Q: The target is a DUF4406 domain-containing protein from Aeromonas, and the sequence used, which may be one domain of it, is: MAKIYIAGPMAGLPNFNRDAFRHEAKRLQSAGHATLASAFLPAFVEPHKREAIIFSVDQVVMLPGWERCPQATAEHALAIKLGKPVILTSIPHEEAA
The starting design, a 63-residue minibinder, is: MSEEEKEKLVEKYSRLFKIMVPIIRKIVKEENEEDDEEVEEKIAKKITRVRTIMMFLLVLELD

Predicted starting complex, target first:
């Protein structure tokens, strides 16, 4: 069991991209991992814990499109500097562009 | 930088951000007439932006 932080784009997407976060969270939970996601952390309640959470997790998973999201990009950079394994997920696009 | 130094730096930024959250909320609420869901979304966006900036600054200090 690992504790995994899920980062990805939210603004400008349908329902703040919550379906993508939820789908990835379910996938990881089915594999026996605990998950945390920026989409599910209330900004008012304990917004200061995100940096500490990234320090405390075992892995960080980046949803597709994270490169266009400043917050997710910062979380990616922080994870790298803290030495956390960073996994980039692919949206299924094996069916071509 | 040692793991202990990294942890202290992360805690420093977390503590600073914790202080900033109520200030951000106050500023946004003073700029708006109502305390509704639209105002709460503006607060969340501003908090996210500030957190993003602070995260990049933290990354630079870890460098």
């Amino acid at each position: 069991m690992a504790k995994i932080y899920i980062a990805g784009p939210m603004a400008g997407l349908p329902n703040f991209n919550r379906d993508a976060f939820r789908h990835e969270a379910k996938r990881l939970q089915s594999a026996g991992h605990a998950t945390l996601a920026s989409a599910f952390l209330p900004a008012f309640v304990e917004p200061h814990k995100r940096e500490a959470i990234i320090f405390s997790v075992d892995q960080v998973v980046m949803l597709p499109g994270w490169e266009r999201c400043p917050q997710a990009t910062a979380e990616h950079a922080l994870a790298i500097k803290l030495g956390k394994p960073v996994i980039l997920t692919s949206i299924p696009h094996e069916e071509a562009a | 930088m040692s793991e202990e130094e990294k942890e202290k730096l992360v805690e420093k930024y977390s503590r600073l951000f914790k202080i900033m959250v109520p200030i951000i909320r106050k500023i946004v609420k003073e700029e708006n007439e109502e305390d509704d869901e639209e105002v709460e979304e503006k607060i969340a966006k501003k908090i996210t932006r500030v957190r993003t900036i602070m995260m990049f600054l933290l990354v630079l200090e870890l460098d």
All structures and binding effects here are computed from models, not measured. The first variant combines p.Glu7Lys, p.Glu31Leu, p.Val39Ile and p.Arg51His. How does it fare?

A: It ranks far worse than the starting design, which stays the best. In the start, Glu7 on helix 1 rests against the target's Phe55, while Arg51 on helix 2 hydrogen-bonds to the target's Gln71 but crowds its Arg50, a like charge. Glu31 and Val39 have no steady target contact. The variant has no reliable predicted placement, so its new contacts can't be read, and the loss can't be pinned on any one substitution.

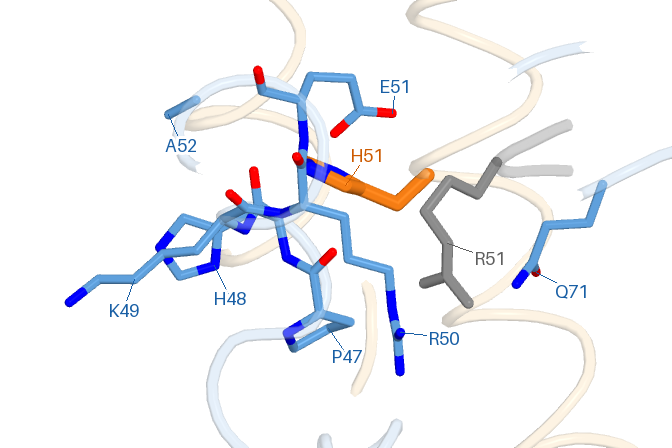
Binder p.Arg51His, old side chain gray and new one orange, near target residues Arg50, Glu51 and Gln71 in blue, with the variant laid onto the earlier pose. Throughout, dashed lines are the polar contacts of just the one model drawn; the text follows the consensus of the predictions, so the two can differ.

Q: Next, still on the starting design: p.Lys18Arg, p.Arg25Glu and p.Ala44Gly.

A: Predicted binding is unchanged, and the variant is not carried forward. Lys18, on helix 1, lies against the target's His48, and Arg18 does the same, probably because it keeps the positive charge and a long side chain. Residue 25 has no steady target contact before or after, and residue 44 only grazes the target's Ala43 either way.

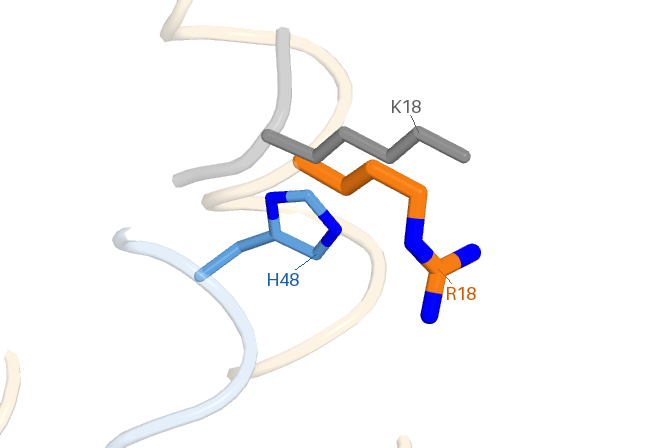
Binder p.Lys18Arg beside the target's His48.

Q: What about p.Val10Ala, p.Ser14Asp, p.Thr52Ser and p.Phe56Leu together?

A: This variant is predicted to be strongly deleterious, and the start remains the best design so far. Val10 sits on helix 1 among the target's Glu51, Ala52, Phe55 and Leu82; the side chain of Ser14 hydrogen-bonds to the backbone of His48. On helix 2, Thr52 touches Pro70 and Gln71, and Phe56 covers Thr73 and Ala74. The model finds no dependable pose for the variant. Alanine's smaller size may cost greasy contact at position 10, but four substitutions came together.

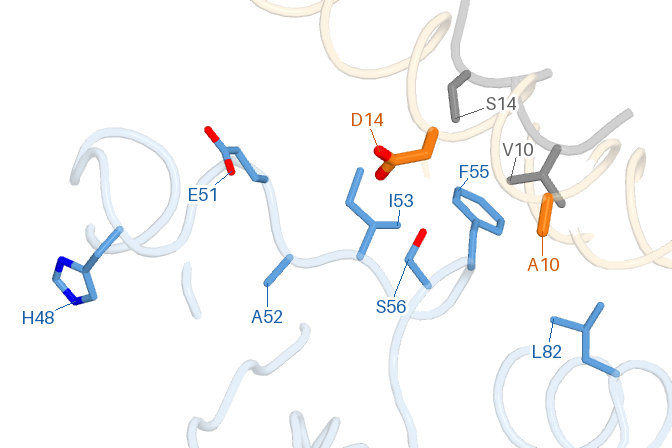
Binder p.Val10Ala and p.Ser14Asp near target residues His48, Glu51, Ala52, Phe55 and Leu82.

Q: And p.Phe17Met with p.Asp63Asn?

A: The variant ranks about the same as the start, so it is set aside. Phe17 on helix 1 covers the target's Pro47 and His48; Met17 makes only light contact with His48 and Glu51. At the binder's end, Asp63 forms a salt bridge with Lys81, which Asn63 replaces with a hydrogen bond. Asparagine has no charge but is still polar, which may soften the change.

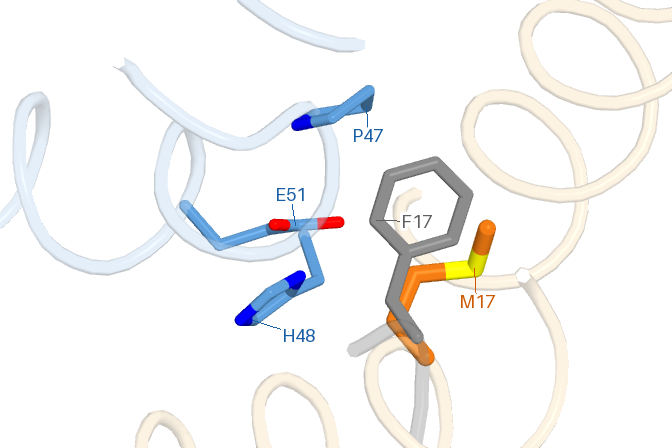
Binder p.Phe17Met near target residues Pro47, His48 and Glu51.

Q: Now p.Glu7Lys, p.Phe17Met, p.Val21Phe and p.Arg51His, again on the start.

A: Predicted affinity rises, and this variant becomes the best design so far. Lys7 keeps the contact with the target's Phe55, and Met17 keeps His48 but not Pro47. Val21, on helix 1, only brushed Pro47; Phe21 covers it more fully, as a larger aromatic side chain could. His51 trades the crowding with Arg50 for contact and a hydrogen bond with the target's Glu51. The four came together, and p.Glu7Lys and p.Arg51His also appeared in the failed first variant, so neither is a sure gain alone.

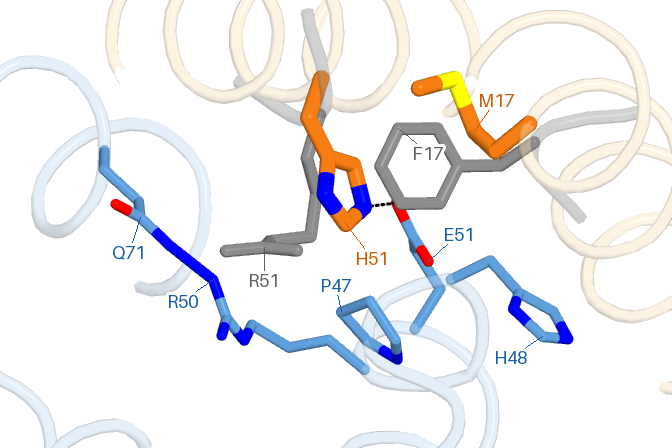
Binder p.Arg51His and p.Phe17Met near target residues Pro47, His48, Arg50, Glu51 and Gln71.

Q: On that design, what do p.Lys7Glu, p.Ser14Thr and p.Leu62Asp do?

A: Together they are predicted to diminish binding greatly, and they are dropped. Lys7 touches the target's Phe55, and Ser14's side chain bonds to the backbone of His48. Leu62, late in helix 2, lies against Lys81 and Leu82. No trustworthy pose emerges for the variant. A charged aspartate is a poor match for the greasy Leu82, a plausible part of the loss, though not an isolated one.

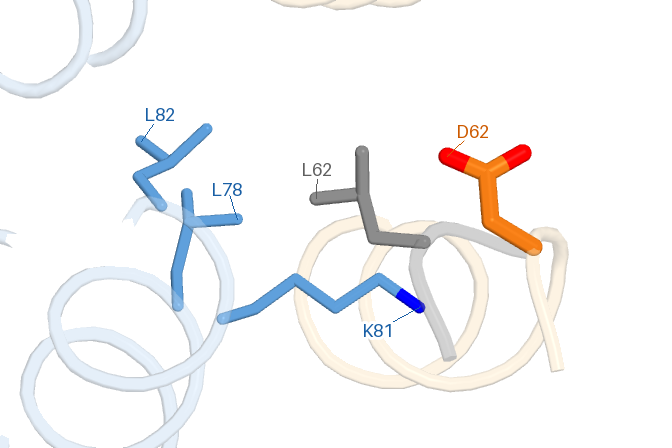
Binder p.Leu62Asp near target residues Leu78, Lys81 and Leu82.

Q: Then p.Glu3Tyr, p.Phe21Ile, p.Phe56Leu and p.Asp63Asn?

A: The set is predicted to be neutral, so the best design so far stands. Near the start of helix 1, Tyr3 gains fuller contact with the target's Phe55 than Glu3 had. Elsewhere contact thins: Ile21 only skims Pro47 and His48, Leu56 keeps Ala74 but loses Thr73, and Asn63 gives up the salt bridge with Lys81. Gains and losses may offset one another.

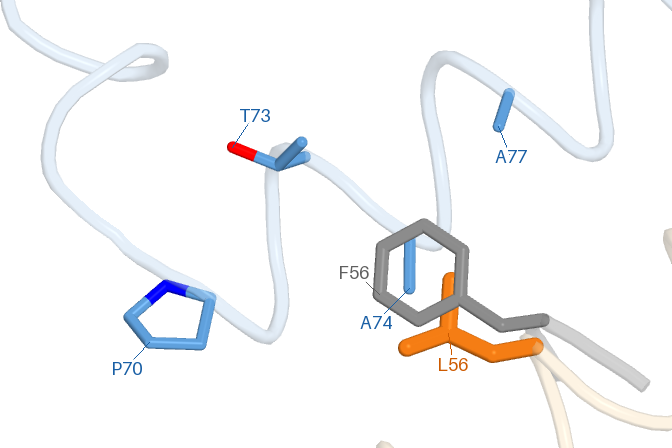
Binder p.Phe56Leu near target residues Pro70, Thr73, Ala74 and Ala77.

Q: How about p.Glu3Asp, p.Lys6His and p.Met17Asp, all on helix 1?

A: Predicted binding is much reduced, and the variant is discarded. Before the change, Glu3 lightly meets the target's Phe55, Lys6 lies along Leu82 and Met17 covers His48. Afterwards the model gives no pose worth reading. Aspartate is shorter than methionine and charged, so it probably covers His48 less well, but the three effects can't be separated.

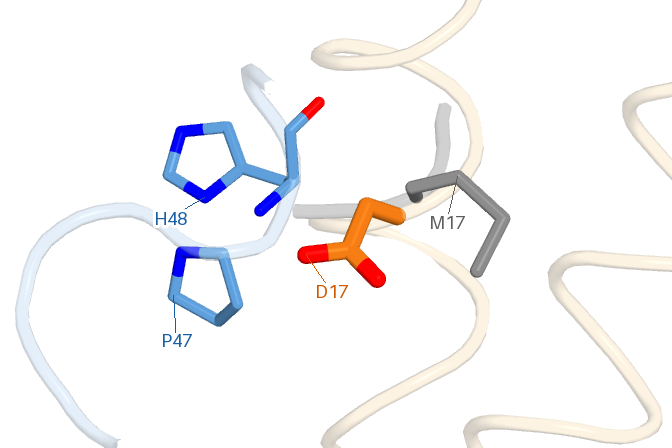
Binder p.Met17Asp near target residues Pro47 and His48, with the variant laid onto the earlier pose.

Q: Next, p.Lys18Arg returns, this time with p.Val59Phe.

A: This pair ranks far worse and goes no further. Lys18 touches the target's His48, and Val59 on helix 2 nestles against Ala77, Leu78 and Lys81. The variant's pose is unreliable. Since p.Lys18Arg was part of a neutral set earlier, suspicion falls on p.Val59Phe: phenylalanine may be too bulky there.

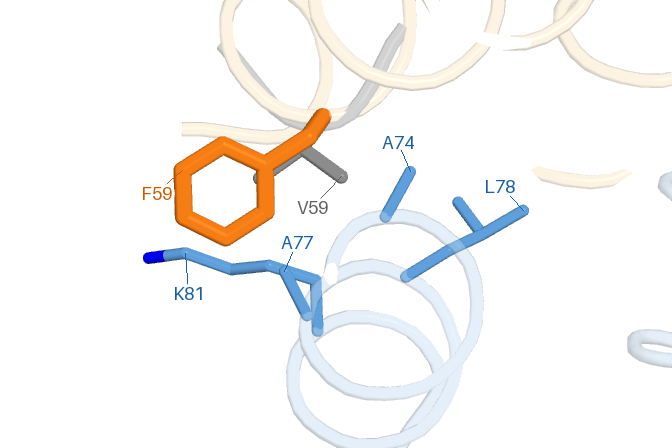
Binder p.Val59Phe near target residues Ala74, Ala77, Leu78 and Lys81.

Q: And p.Glu3Arg with p.Ile23Leu?

A: The pair is predicted to boost binding by a large margin, and it is kept. Arg3 makes fuller contact with the target's Phe55 than Glu3 did, perhaps because it is longer, although it also comes near Lys84, a like charge. Residue 23 has no steady target contact before or after. Met17 also gains Glu51, and Met55 gains Leu78. These contacts seem modest for so large a gain, and the two substitutions are not separated.

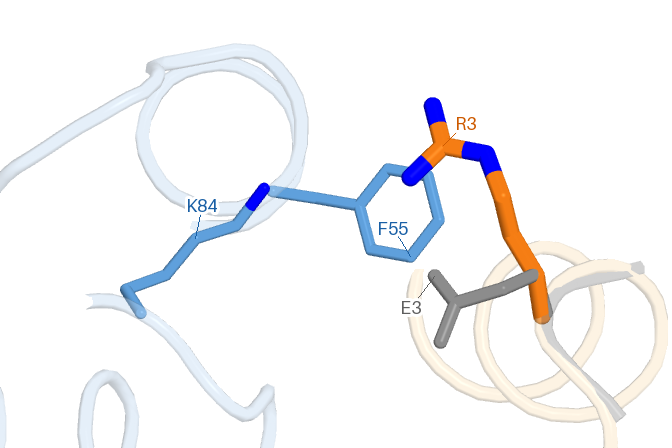
Binder p.Glu3Arg near target residues Phe55 and Lys84.

Q: On the new best design so far, p.Phe56Leu and p.Val59Ala?

A: Predicted affinity falls sharply, so neither is carried forward. Leu56 holds on to the target's Ala74 but loses Thr73. Ala59 keeps Ala77 but loses Leu78 and Lys81, and neighbouring Met55 loses Leu78 as well. Both new side chains are smaller, which likely leaves the helix 2 contact thinner.

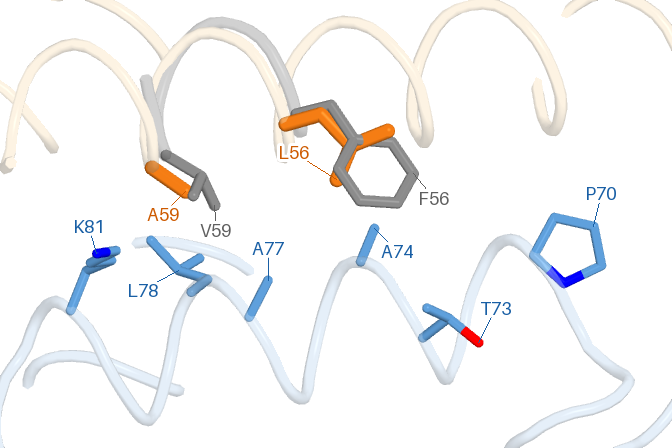
Binder p.Val59Ala and p.Phe56Leu near target residues Thr73, Ala74, Ala77, Leu78 and Lys81.

Q: What if p.Val59Ala is paired with p.Asp63Asn instead?

A: It still ranks worse, and the previous design is retained. Ala59 again reaches only the target's Ala77, and Met55 again loses Leu78. Asp63 has just a slight contact with Lys81 in this design, and Asn63 has none that is steady. The small alanine is the likelier culprit, as p.Asp63Asn has twice been part of neutral sets.

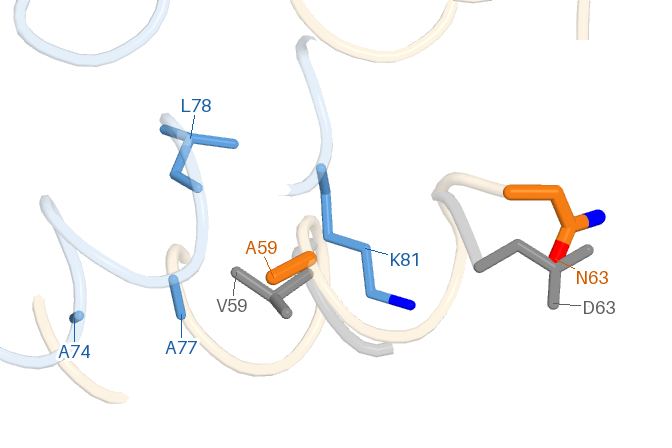
Binder p.Val59Ala and p.Asp63Asn near target residues Ala77, Leu78 and Lys81.

Q: Now p.Phe21Lys, p.Phe56Met, p.Leu58Ala and p.Leu62Asn.

A: The combination is predicted to be highly deleterious, and it is rejected. Phe21 covers the target's Pro47 and His48, Phe56 covers Thr73 and Ala74, Leu58 meets Glu51 and Leu78, and Leu62 meets Lys81 and Leu82. With all four replaced, no firm placement is predicted. The set swaps large greasy side chains for smaller or more polar ones, a likely reason for the loss, with no way to apportion it.

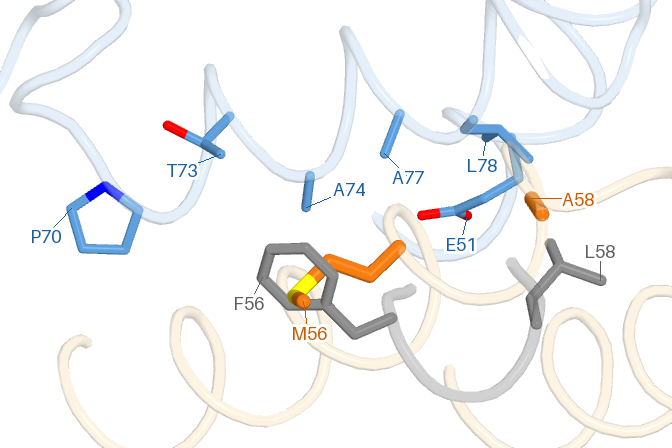
Binder p.Phe56Met and p.Leu58Ala near target residues Glu51, Thr73, Ala74 and Leu78, with the variant laid onto the earlier pose.

Q: And p.Asp35Ser in the loop, with p.Met54Leu and p.Leu60Arg on helix 2?

A: Predicted binding is improved, and the variant becomes the best design so far. None of the three residues has a steady target contact, before or after, so the contacts don't explain the gain.

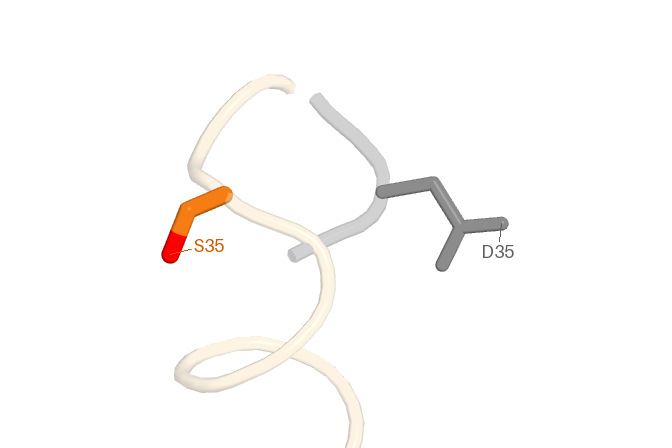
Binder p.Asp35Ser, with the old binder laid onto the new pose and no target residue close enough to draw.

Q: Building on that, p.Lys7Asn, p.Leu58Pro and p.Leu62Glu?

A: The variant ranks far worse and is abandoned. Lys7 touches the target's Phe55, Leu58 touches Glu51 and Leu78, and Leu62 touches Lys81 and Leu82. The replacement has no dependable pose. Proline tends to break helices, and residue 58 is within helix 2, so p.Leu58Pro may do much of the harm, but the charge at position 62 could contribute.

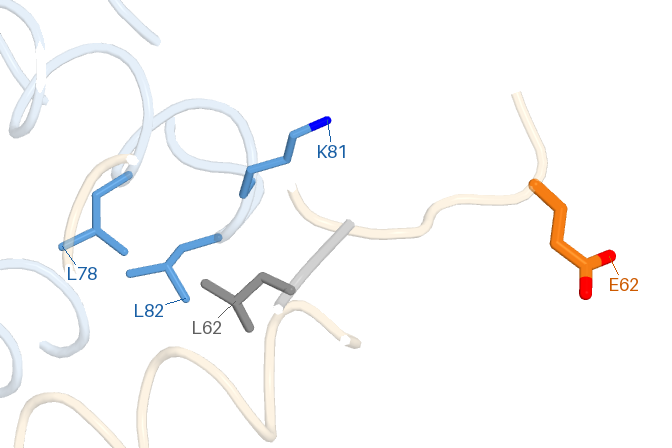
Binder p.Leu62Glu near target residues Leu78, Lys81 and Leu82, with the variant laid onto the earlier pose.

Q: Does p.Phe56Leu with p.Val59Ala behave differently on this design?

A: It is again predicted to diminish binding, though less severely than before, and it is not kept. Leu56 loses the target's Thr73, and Ala59 loses Leu78 and Lys81, as before. This time Lys6 also loses its side-chain hydrogen bond to the backbone of Lys81. The contacts don't show why the penalty is smaller.

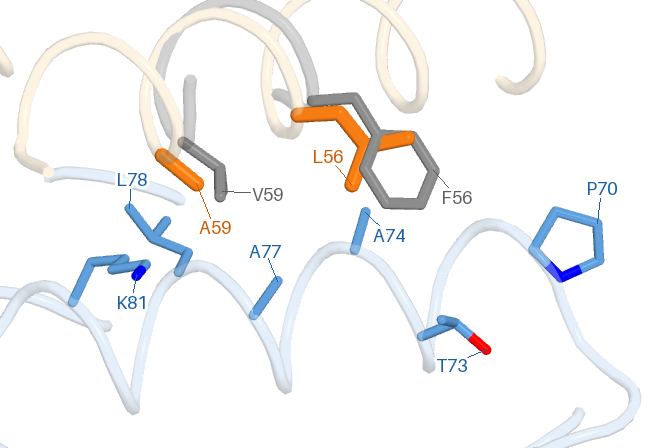
Binder p.Val59Ala and p.Phe56Leu on the newer design, near target residues Thr73, Ala74, Ala77, Leu78 and Lys81.

Q: And p.Val59Ala with p.Asp63Asn on the same design?

A: Predicted binding is reduced by a large margin, more than when the pair was first tried, so the best design so far is unchanged. Ala59 loses the target's Leu78 and Lys81, Asn63 loses the salt bridge with Lys81, Met55 loses Leu78, and Lys6 loses its hydrogen bond. Val10 gains Phe55 and Phe56 gains Ala77, which evidently does not make up for it. Here a real salt bridge is lost, which may deepen the penalty.

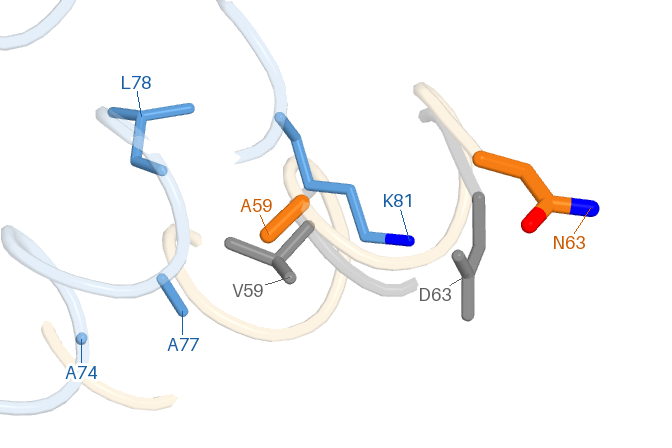
Binder p.Val59Ala and p.Asp63Asn on the newer design, near target residues Ala77, Leu78 and Lys81.

Q: What of p.Lys7Leu, p.Val10Leu, p.Lys18Leu and p.Met55Val?

A: Together they rank far worse, and they are left out. Lys7 touches the target's Phe55, Val10 touches Glu51 and Ala52, Lys18 touches His48, and Met55 on helix 2 spans Glu51, Ala74, Glu75 and Leu78. The variant's pose can't be trusted. Valine is shorter than methionine and may not span that patch, but no single substitution can be blamed.

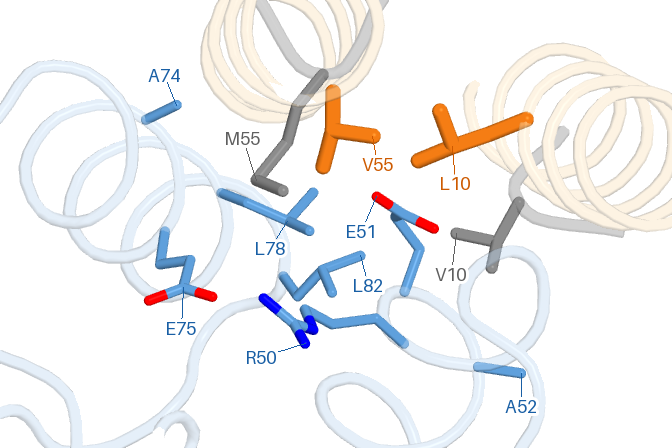
Binder p.Met55Val and p.Val10Leu near target residues Glu51, Ala52, Ala74, Glu75 and Leu78, with the variant laid onto the earlier pose.

Q: Which design ends up best, and what does this target want from a binder?

A: The best is the design carrying p.Glu3Arg, p.Glu7Lys, p.Phe17Met, p.Val21Phe, p.Ile23Leu, p.Asp35Ser, p.Arg51His, p.Met54Leu and p.Leu60Arg, predicted to bind far better than the start: MSREEKKKLVEKYSRLMKIMFPLIRKIVKEENEESDEEVEEKIAKKITRVHTILMFLLVRELD

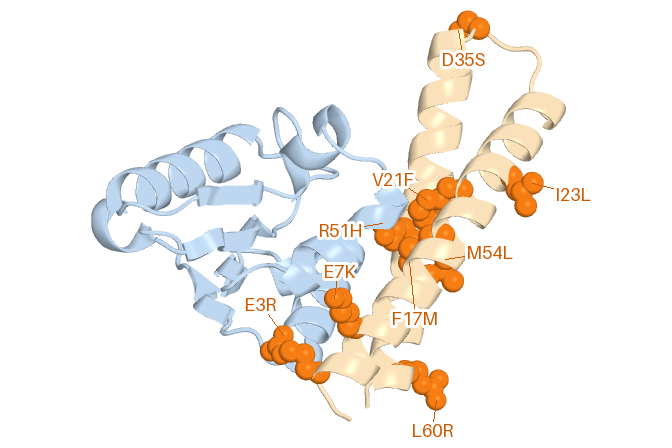
The whole final complex, target pale blue and binder pale orange, with side chains that differ from the start as orange spheres.

A: The predictions favor two binder helices that lay mostly greasy side chains on the target. On helix 2, Met55, Leu58, Val59 and Leu62 meet a surface that includes the target's Ala77, Leu78 and Leu82. Position 59 gives the clearest lesson: a mid-sized valine is favored, since every set with alanine or phenylalanine there lost. At 62, each set bringing in aspartate, asparagine or glutamate failed badly, so polar replacements look risky, though never tested alone. Phe56 is less certain, as leucine there was tolerated in one set.

On helix 1, Val10 faces the target's Glu51 and Ala52, and sets with alanine or leucine there failed. Ser14 offers a small hydroxyl side chain to the backbone of His48; sets replacing it also failed. Position 18 suits a long, positive side chain, lysine or arginine. Phe21 over Pro47 came with a gain, yet isoleucine was tolerated in a mixed set. His51, near the target's Arg50 and Glu51, appeared in both a failed and a successful set, so its value depends on its company or remains unproven.

The things to avoid are shrinking or overfilling position 59, putting polar groups against the target's Leu82, and placing proline within helix 2. Residues away from the interface deserve attention too, because one gain came entirely from them.